# Fitting a nanobody to a Nocardia recombinase domain

The surface covered by this nanobody was mostly helical: a patch of tryptophan, leucine and alanine side chains, with charged residues in and around it. It belongs to a Nocardia protein containing a resolvase/invertase-type recombinase catalytic domain.

Target sequence: MPSAIVYLKKSLCGKRQERLEAECKRFAAAHGFAVSRTIIETRDDVLAWTLLKAAALGINGIVTPTVEHIDYRTEPVLQRCALMIVHPYGWYHKGSIDTWIPHVPEGMQCNHNHPPIS

Starting nanobody: QVQLQESGGGLVQAGGSLRLSCTTSGRTSDILIMSWFRQAPGEEREFVGAIVASNGVTDYADSVKGRFTISRDNAKNTFYLQMNSLKTEDTAVYYCAALLEDQVDRPWDYAYWGQGTQVTVSS

Predicted structure:
């Protein structure tokens, strides 16, 4: 079973951090990912470190509540991992840079021909 | 315990090249990520780049991409920073730092640091 990291930006969580984390865990499980840990961003460089650590540990995916939690940095994520965004729904396979929609993905970003796309 | 020692710093003209070494000893098989940082006088310490020990995946700060390359020599327990096309703004003390596998749950802490080596780039 592929593994994932829940990634949350602290400043966007407010009092809802536990609920957002649980929602991300359910989303990842629904897509066949086991969540191994949650990373809370309190600094600007945390995502880059998280992706390097994911490569070191063989972690396959990043799941976030919204794209704002990664400051719309979807391309660096997709170079190394699948990206799962809970709201609006989005599931992007590793390497899906040619289908990148920066702000508001319309439904299926994984692809229109084959699940999944590369 | 891991011990880290940088070497290879020195004076070099702009446009030149220099290779730094980070020699490791102790629990060297437990190193998960080896990173290079630098600090210029009066500035905060800056990430330069990193290499994942097990698979060679690398990452670099934008300021050095295309000019600097991290590599390793397992037989010598040594990591390298090859610096090409050097600029005066690359002048700094360079440090290597290690994240070990038993520290994986700490998001960005490095437990082990070298003492640093000075790199000076003259115009």
């Amino acid at each position: 079973m592929p593994s994932a990291i829940v990634y949350l930006k602290k400043s966007l969580c407010g009092k809802r951090q536990e609920r957002l984390e649980a929602e991300c865990k359910r989303f990842a499980a629904a897509h066949g990912f086991a969540v191994s840990r949650t990373i809370i961003e309190t600094r600007d460089d945390v995502l880059a470190w998280t992706l390097l650590k994911a490569a070191a540990l063989g972690i396959n995916g990043i799941v976030t509540p919204t794209v704002e939690h990664i400051d719309y940095r979807t391309e660096p994520v997709l170079q190394r991992c699948a990206l799962m965004i809970v709201h609006p729904y989005g599931w992007y396979h590793k390497g899906s840079i040619d289908t990148w929609i920066p702000h508001v993905p319309e439904g299926m970003q994984c692809n229109h021909n084959h699940p999944p796309i590369s | 315990q891991v011990q880290l020692q940088e070497s290879g710093g020195g004076l070099v003209q702009a446009g030149g090249s220099l290779r730094l070494s980070c020699t490791t000893s102790g629990r060297t098989s437990d190193i998960l990520i080896m990173s290079w940082f630098r600090q210029a006088p009066g500035e905060e310490r800056e990430f330069v780049g990193a290499i994942v020990a097990s698979n060679g995946v690398t990452d670099y700060a934008d300021s050095v991409k295309g000019r600097f390359t991290i590599s390793r020599d397992n037989a010598k327990n040594t990591f390298y920073l090859q610096m090409n096309s050097l600029k005066t703004e690359d002048t700094a003390v360079y440090y290597c730092a290690a994240l070990l596998e038993d520290q994986v749950d700490r998001p960005w802490d490095y437990a082990y640091w070298g003492q640093g080596t000075q790199v000076t780039v003259s115009s």

Residues are numbered sequentially along each chain, not by an antibody scheme. Nothing was measured at the bench: every structure and outcome here was computed. Each variant was built on and compared with the parent sequence, meaning the best design up to that point, and only improvements were carried forward.

Variant 1 was Ile33→Val + Asp105→Gly + Trp108→Phe + Ala111→Leu. Ile33 lay against target Trp49, Leu52, Lys53 and Ala56, Asp105 formed a salt bridge with target Arg37, and Trp108 met target Arg43, Val46 and Trp49. Ala111 had no steady partner. The predicted outcome, compared with the parent sequence, was a large loss. The nanobody could not be placed reliably, and no single mutation can be blamed.

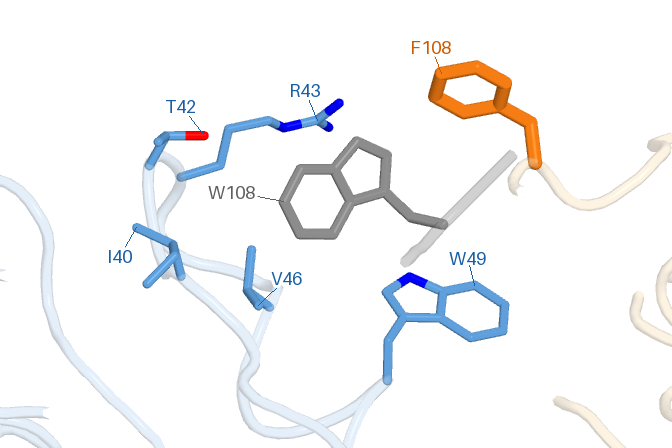
Trp108→Phe, laid onto the earlier pose near target Arg43, Val46 and Trp49, with the old side chain gray, the new one orange and target residues blue. Each close-up shows one of several predicted models, with close polar atoms joined by dashes; only those that persist from model to model count as bonds in the text.

Variant 2 was Val57→Gln + Leu99→Gln. Val57 rested on target Ala55, while Leu99 grazed target Lys53. Predicted binding went down relative to the parent sequence. No dependable pose emerged, though trading two hydrophobic side chains for polar ones may have made the surface harder to bury.

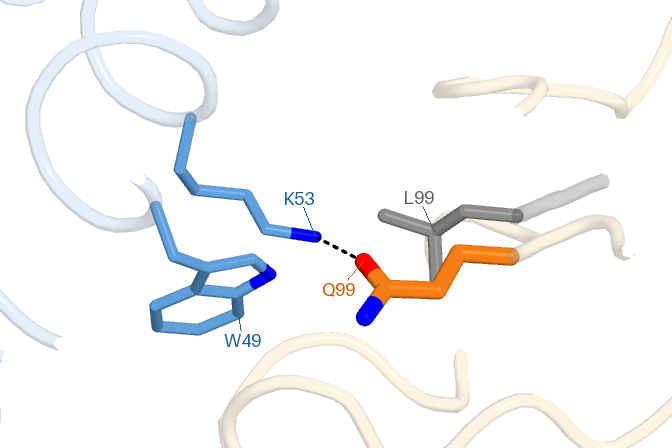
Leu99→Gln beside target Trp49 and Lys53.

Variant 3 was Ser54→Lys + Trp108→Phe + Asp109→Glu + Tyr110→Ser. Ser54 brushed target Ala56, Trp108 met target Arg43, Val46 and Trp49, Asp109 had no steady partner, and Tyr110 leaned on target Trp49. With these mutations in place, predicted binding was stronger, and all four were kept. Glu109 formed a salt bridge with target Arg43, Phe108 retained only the Trp49 contact, Ser110 lost contact, and Lys54 stayed marginal. Glutamate's longer reach may have helped, but it was not tested alone.

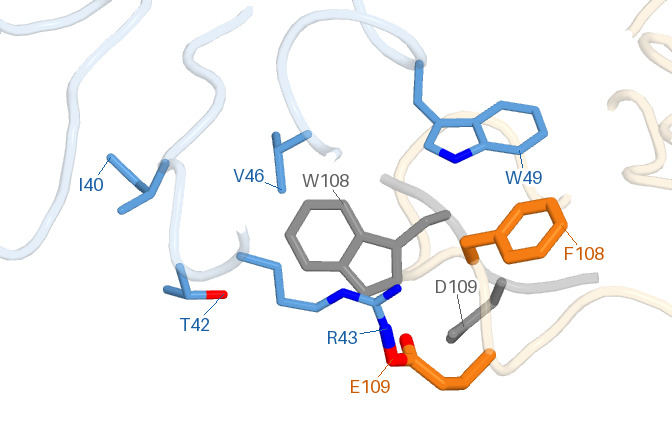
Trp108→Phe + Asp109→Glu near target Arg43, Val46 and Trp49.

Variant 4 was Val57→Gln, at a CDR2 position that now touched target Ala55 and Arg80. The prediction gave reason to expect weaker binding. Glutamine only skimmed both partners, suggesting that a compact hydrophobic side chain fitted better. Elsewhere, binder Glu109 lost its salt bridge, binder Phe47 moved from target Trp49 to Ala48, and binder Leu99 settled against target Trp49 and Lys53.

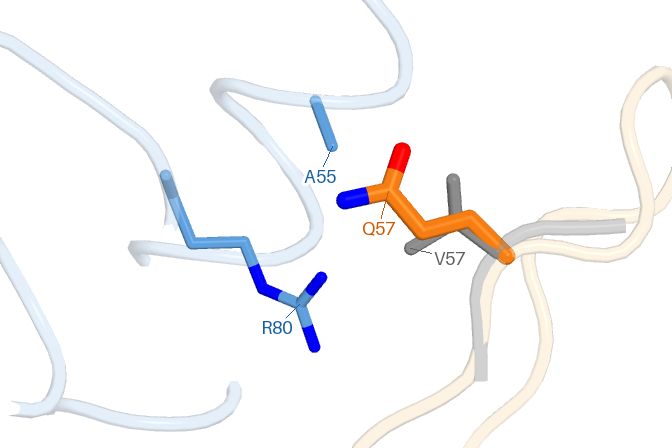
Val57→Gln beside target Ala55 and Arg80.

Variant 5 was Asp102→Glu, at a CDR3 position with no steady target contact. Its modelled binding outperformed the parent sequence, and the mutation was carried forward. Glu102 made no steady contact either, so the contacts do not explain the gain.

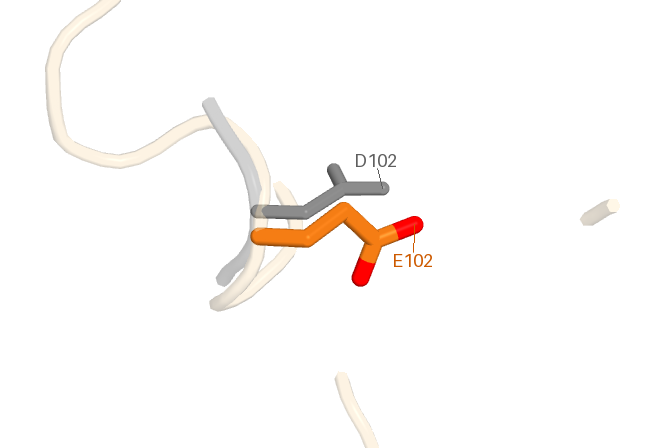
Asp102→Glu, with no target residue close enough to draw.

Variant 6 was Ser35→Met, replacing a CDR1 serine that just reached target Trp49. Against the parent sequence, the computed outcome was a large loss. Methionine made fuller contact with the tryptophan, but binder Val57 came away from target Arg80. The longer side chain may have crowded the interface, at a cost greater than the new contact was worth.

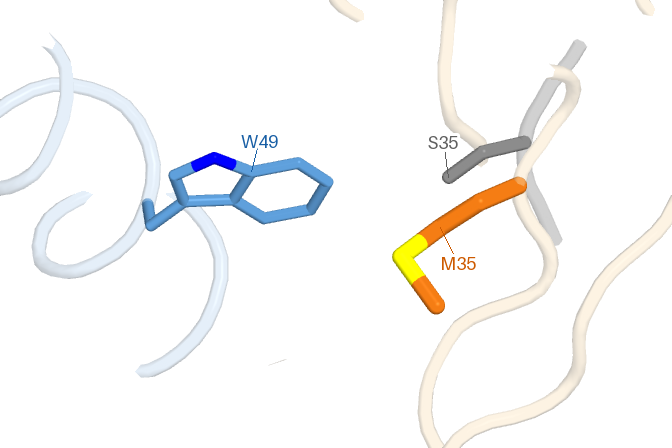
Ser35→Met beside target Trp49.

Variant 7 was Val57→Thr, changing the valine that sat against target Ala55 and Arg80. Predicted binding fell below that of the parent sequence. Threonine kept Ala55 but lost Arg80. It is nearly valine's shape, with a hydroxyl in place of a methyl, so polarity was a likely cause, as with glutamine.

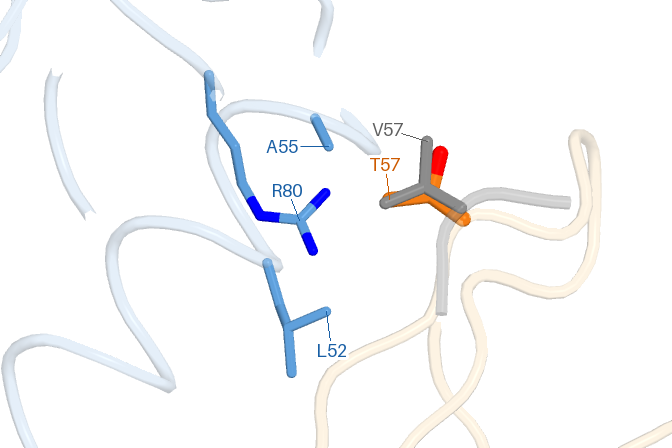
Val57→Thr near target Leu52, Ala55 and Arg80.

Variant 8 was Asp105→Tyr, at the CDR3 aspartate paired with target Arg37. With tyrosine in place, modelled binding was far weaker than for the parent sequence. There was no trustworthy pose to inspect, but a bulky neutral ring cannot form the salt bridge, which plausibly contributed.

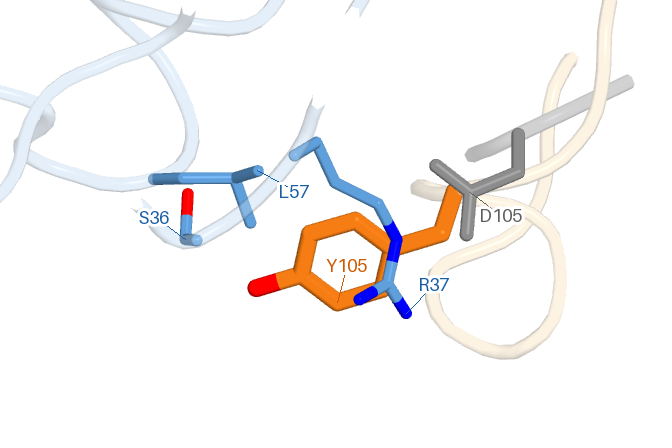
Asp105→Tyr near target Ser36, Arg37 and Leu57.

Variant 9 was Leu32→Phe + Ser35→Gly + Val104→Leu + Phe108→Trp. Leu32 touched target Ala56, Ser35 grazed target Trp49, and Phe108 rested on that same ring. Val104 lay against target Lys53 and Leu57, with a backbone hydrogen bond to the lysine. There was reason to expect much weaker binding from this combination. Its pose was uncertain, and the four effects cannot be separated.

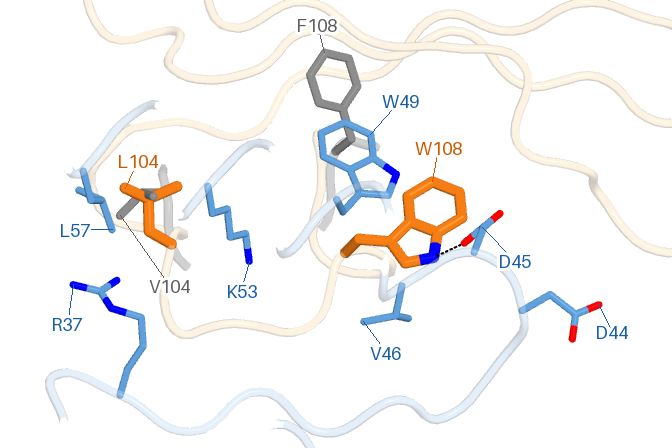
Val104→Leu + Phe108→Trp near target Arg37, Trp49, Lys53 and Leu57.

Variant 10 was Asn55→Gly + Arg106→Ser. Asn55 hydrogen-bonded to the backbone of target Ala55, and Arg106 used its own backbone to bond to target Lys53. The variant's predicted binding underperformed the parent sequence. Ser106 preserved its bond, which needs no particular side chain, and binder Ile33 gained contact with target Trp49. Gly55 lost its hold on the target, a possible reason for the decline.

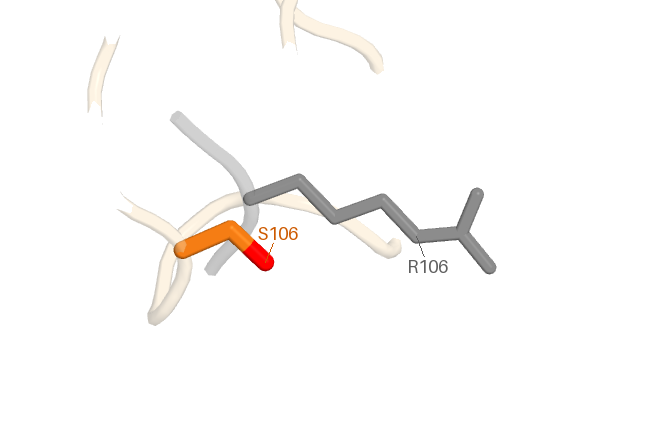
Arg106→Ser, with no target residue close enough to draw.

Variant 11 was Glu109→Tyr, at the CDR3 glutamate bridging to target Arg43. The predicted result, relative to the parent sequence, was a loss. Tyrosine found no steady partner, suggesting that the charge had been useful. Binder Ile33 gained contact with target Trp49, but binder Phe47 lost it, and binder Val57 left target Arg80.

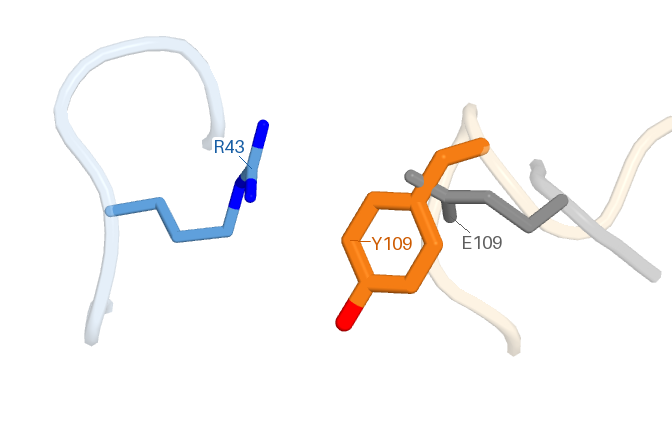
Glu109→Tyr beside target Arg43.

Variant 12 was Val52→Asp, where the CDR2 valine nestled against target Leu52 and Ala56. Computed binding dropped far below that of the parent sequence. The nanobody had no reliable placement. A likely reason is that burying a carboxylate against these nonpolar side chains would strip away its water without supplying a partner.

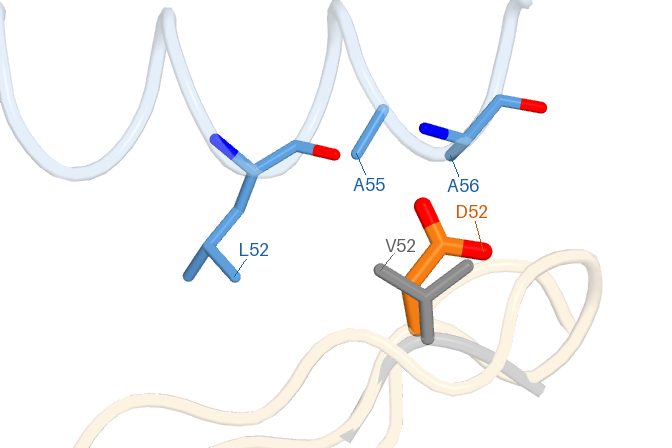
Val52→Asp, laid onto the earlier pose near target Leu52, Ala55 and Ala56.

Variant 13 was Ala53→Pro, at a CDR2 position without a steady target contact. With proline in place, predicted binding was stronger, and this became the parent sequence. Pro53 also stayed off the target, while binder Ile33 gained contact with target Trp49. Proline restricts the backbone and may have steadied a useful loop shape.

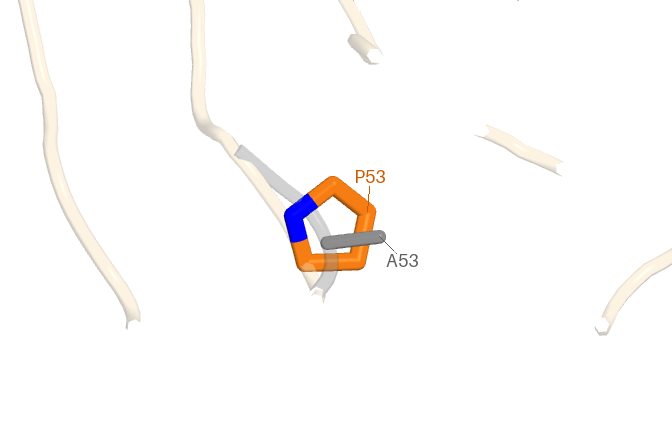
Ala53→Pro, with no target residue close enough to draw.

Variant 14 was Val52→Phe + Asn55→Lys. Val52 touched target Ala56, and Asn55 bonded to the backbone of target Ala55. The prediction gave reason to expect stronger binding, and both mutations were kept. Phe52 reached target Leu52 as well as Ala56, while Lys55 had no steady contact. The pose shifted, bringing binder Ser35 onto target Trp49 and binder Phe37 onto target Asp45 and Ala48. Binder Ile33, Phe47 and Val57 left target Lys53, Trp49 and Ala55, respectively. The larger ring may have filled the hydrophobic patch better, though neither mutation was tested alone.

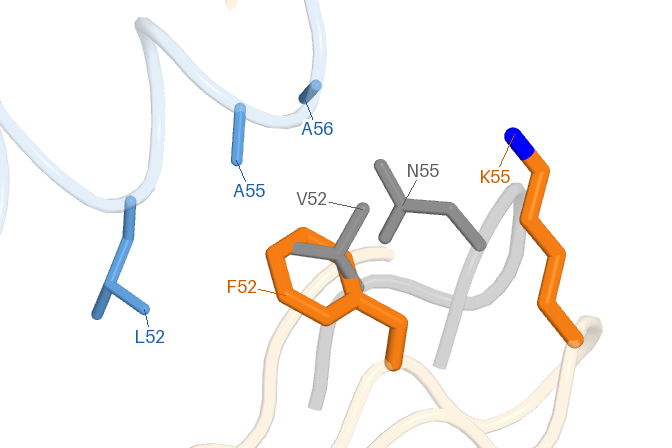
Val52→Phe + Asn55→Lys near target Leu52, Ala55 and Ala56.

Variant 15 was Ile33→Arg + Ala50→Ser + Asp59→Leu + Asp105→Ser. Ile33 met target Trp49 and Leu52, Ala50 touched that leucine, and Asp59 paired with target Arg80. Asp105 now only skimmed target Arg37 and Leu57. Modelled binding underperformed the parent sequence by a wide margin, with no dependable pose. Adding polarity to the hydrophobic patch and removing a salt bridge could both have contributed.

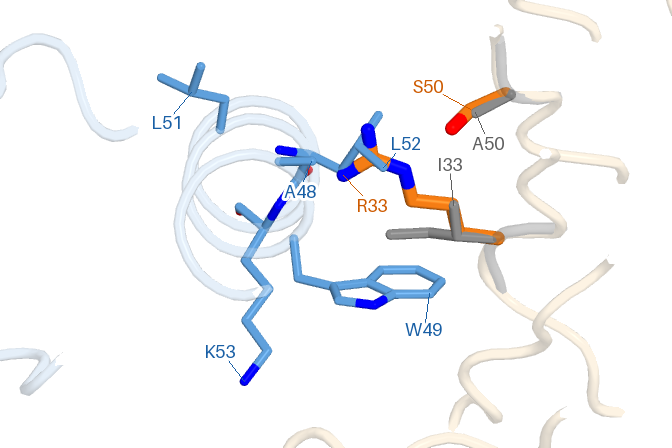
Ile33→Arg + Ala50→Ser, laid onto the earlier pose near target Trp49, Leu52 and Lys53.

Variant 16 was Ser35→Ile + Leu99→Trp. Both original residues lay against target Trp49, and Leu99 also met target Lys53. The predicted outcome against the parent sequence was a large loss. The pose was unresolved, but enlarging two side chains beside the same tryptophan may have overfilled the space.

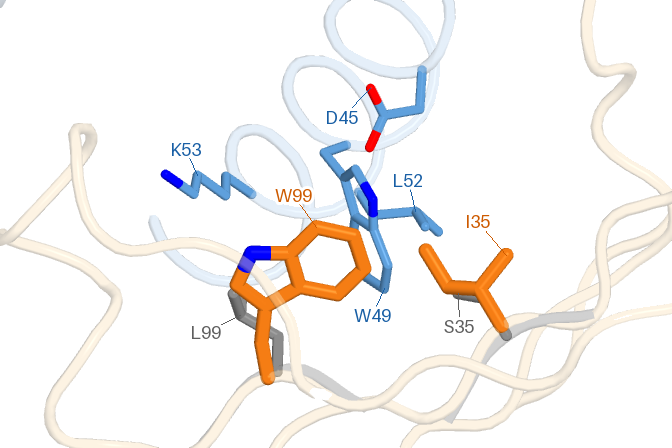
Ser35→Ile + Leu99→Trp, laid onto the earlier pose near target Asp45, Trp49, Leu52 and Lys53.

Variant 17 was Pro107→Gly, at a CDR3 proline lightly touching target Ile39 and Lys53. Predicted binding went down from the parent sequence. Glycine made no steady contact, and binder Val104 no longer rested on target Lys53, although binder Phe108 gained a backbone hydrogen bond to target Arg43. A more flexible loop may explain the loss.

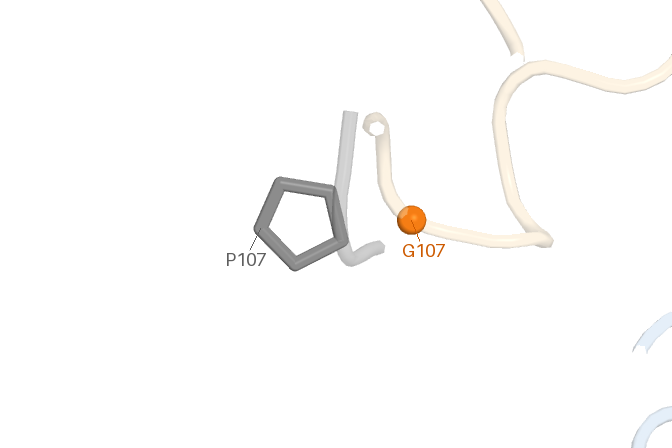
Pro107→Gly, with the old binder laid onto the new pose and no target residue close enough to draw.

The best design overall was variant 14, with a confidently modelled interface and far better predicted binding than the start. It carried Val52→Phe + Ala53→Pro + Ser54→Lys + Asn55→Lys + Asp102→Glu + Trp108→Phe + Asp109→Glu + Tyr110→Ser.

Final nanobody: QVQLQESGGGLVQAGGSLRLSCTTSGRTSDILIMSWFRQAPGEEREFVGAIFPKKGVTDYADSVKGRFTISRDNAKNTFYLQMNSLKTEDTAVYYCAALLEEQVDRPFESAYWGQGTQVTVSS

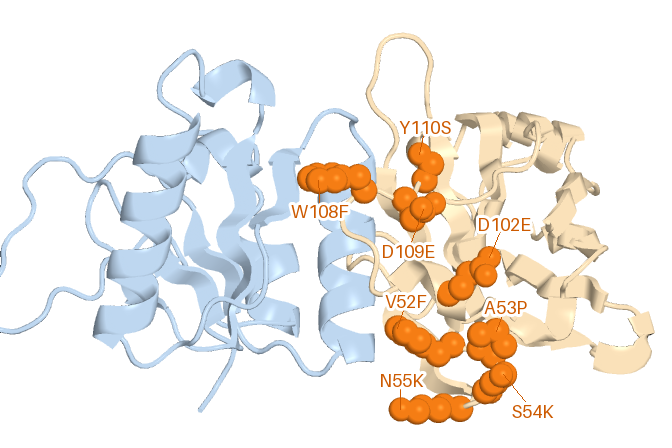
The final complex, with the target pale blue, the binder pale orange and side chains that differ from the start as orange spheres.

For this target, the predictions favored a close, largely hydrophobic fit around Trp49, Leu52 and Ala56. Binder Ile33, Phe37, Phe47, Phe52 and Leu99 supplied the bulk, with small residues at 35, 50, 97 and 111 alongside. In CDR3, Val104 covered target Lys53 and Leu57, and the backbone of Arg106 bonded to that lysine.

Around this core, the favored design paired opposite charges: binder Asp59 with target Arg80, binder Glu44 with target Arg73, and binder Arg45 with target Asp44 and Asp45, though the latter two binder residues also had like charges nearby. Acidic residues beat tyrosine at binder positions 105 and 109. Neither of their salt bridges persisted in the final pose, where binder Ser110 hydrogen-bonded to target Arg43.

The predictions also favored proline at binder positions 53 and 107 and glutamate at 102, despite little or no target contact. They argued against a negative charge at binder position 52, polar replacements for Val57, and extra bulk at position 35.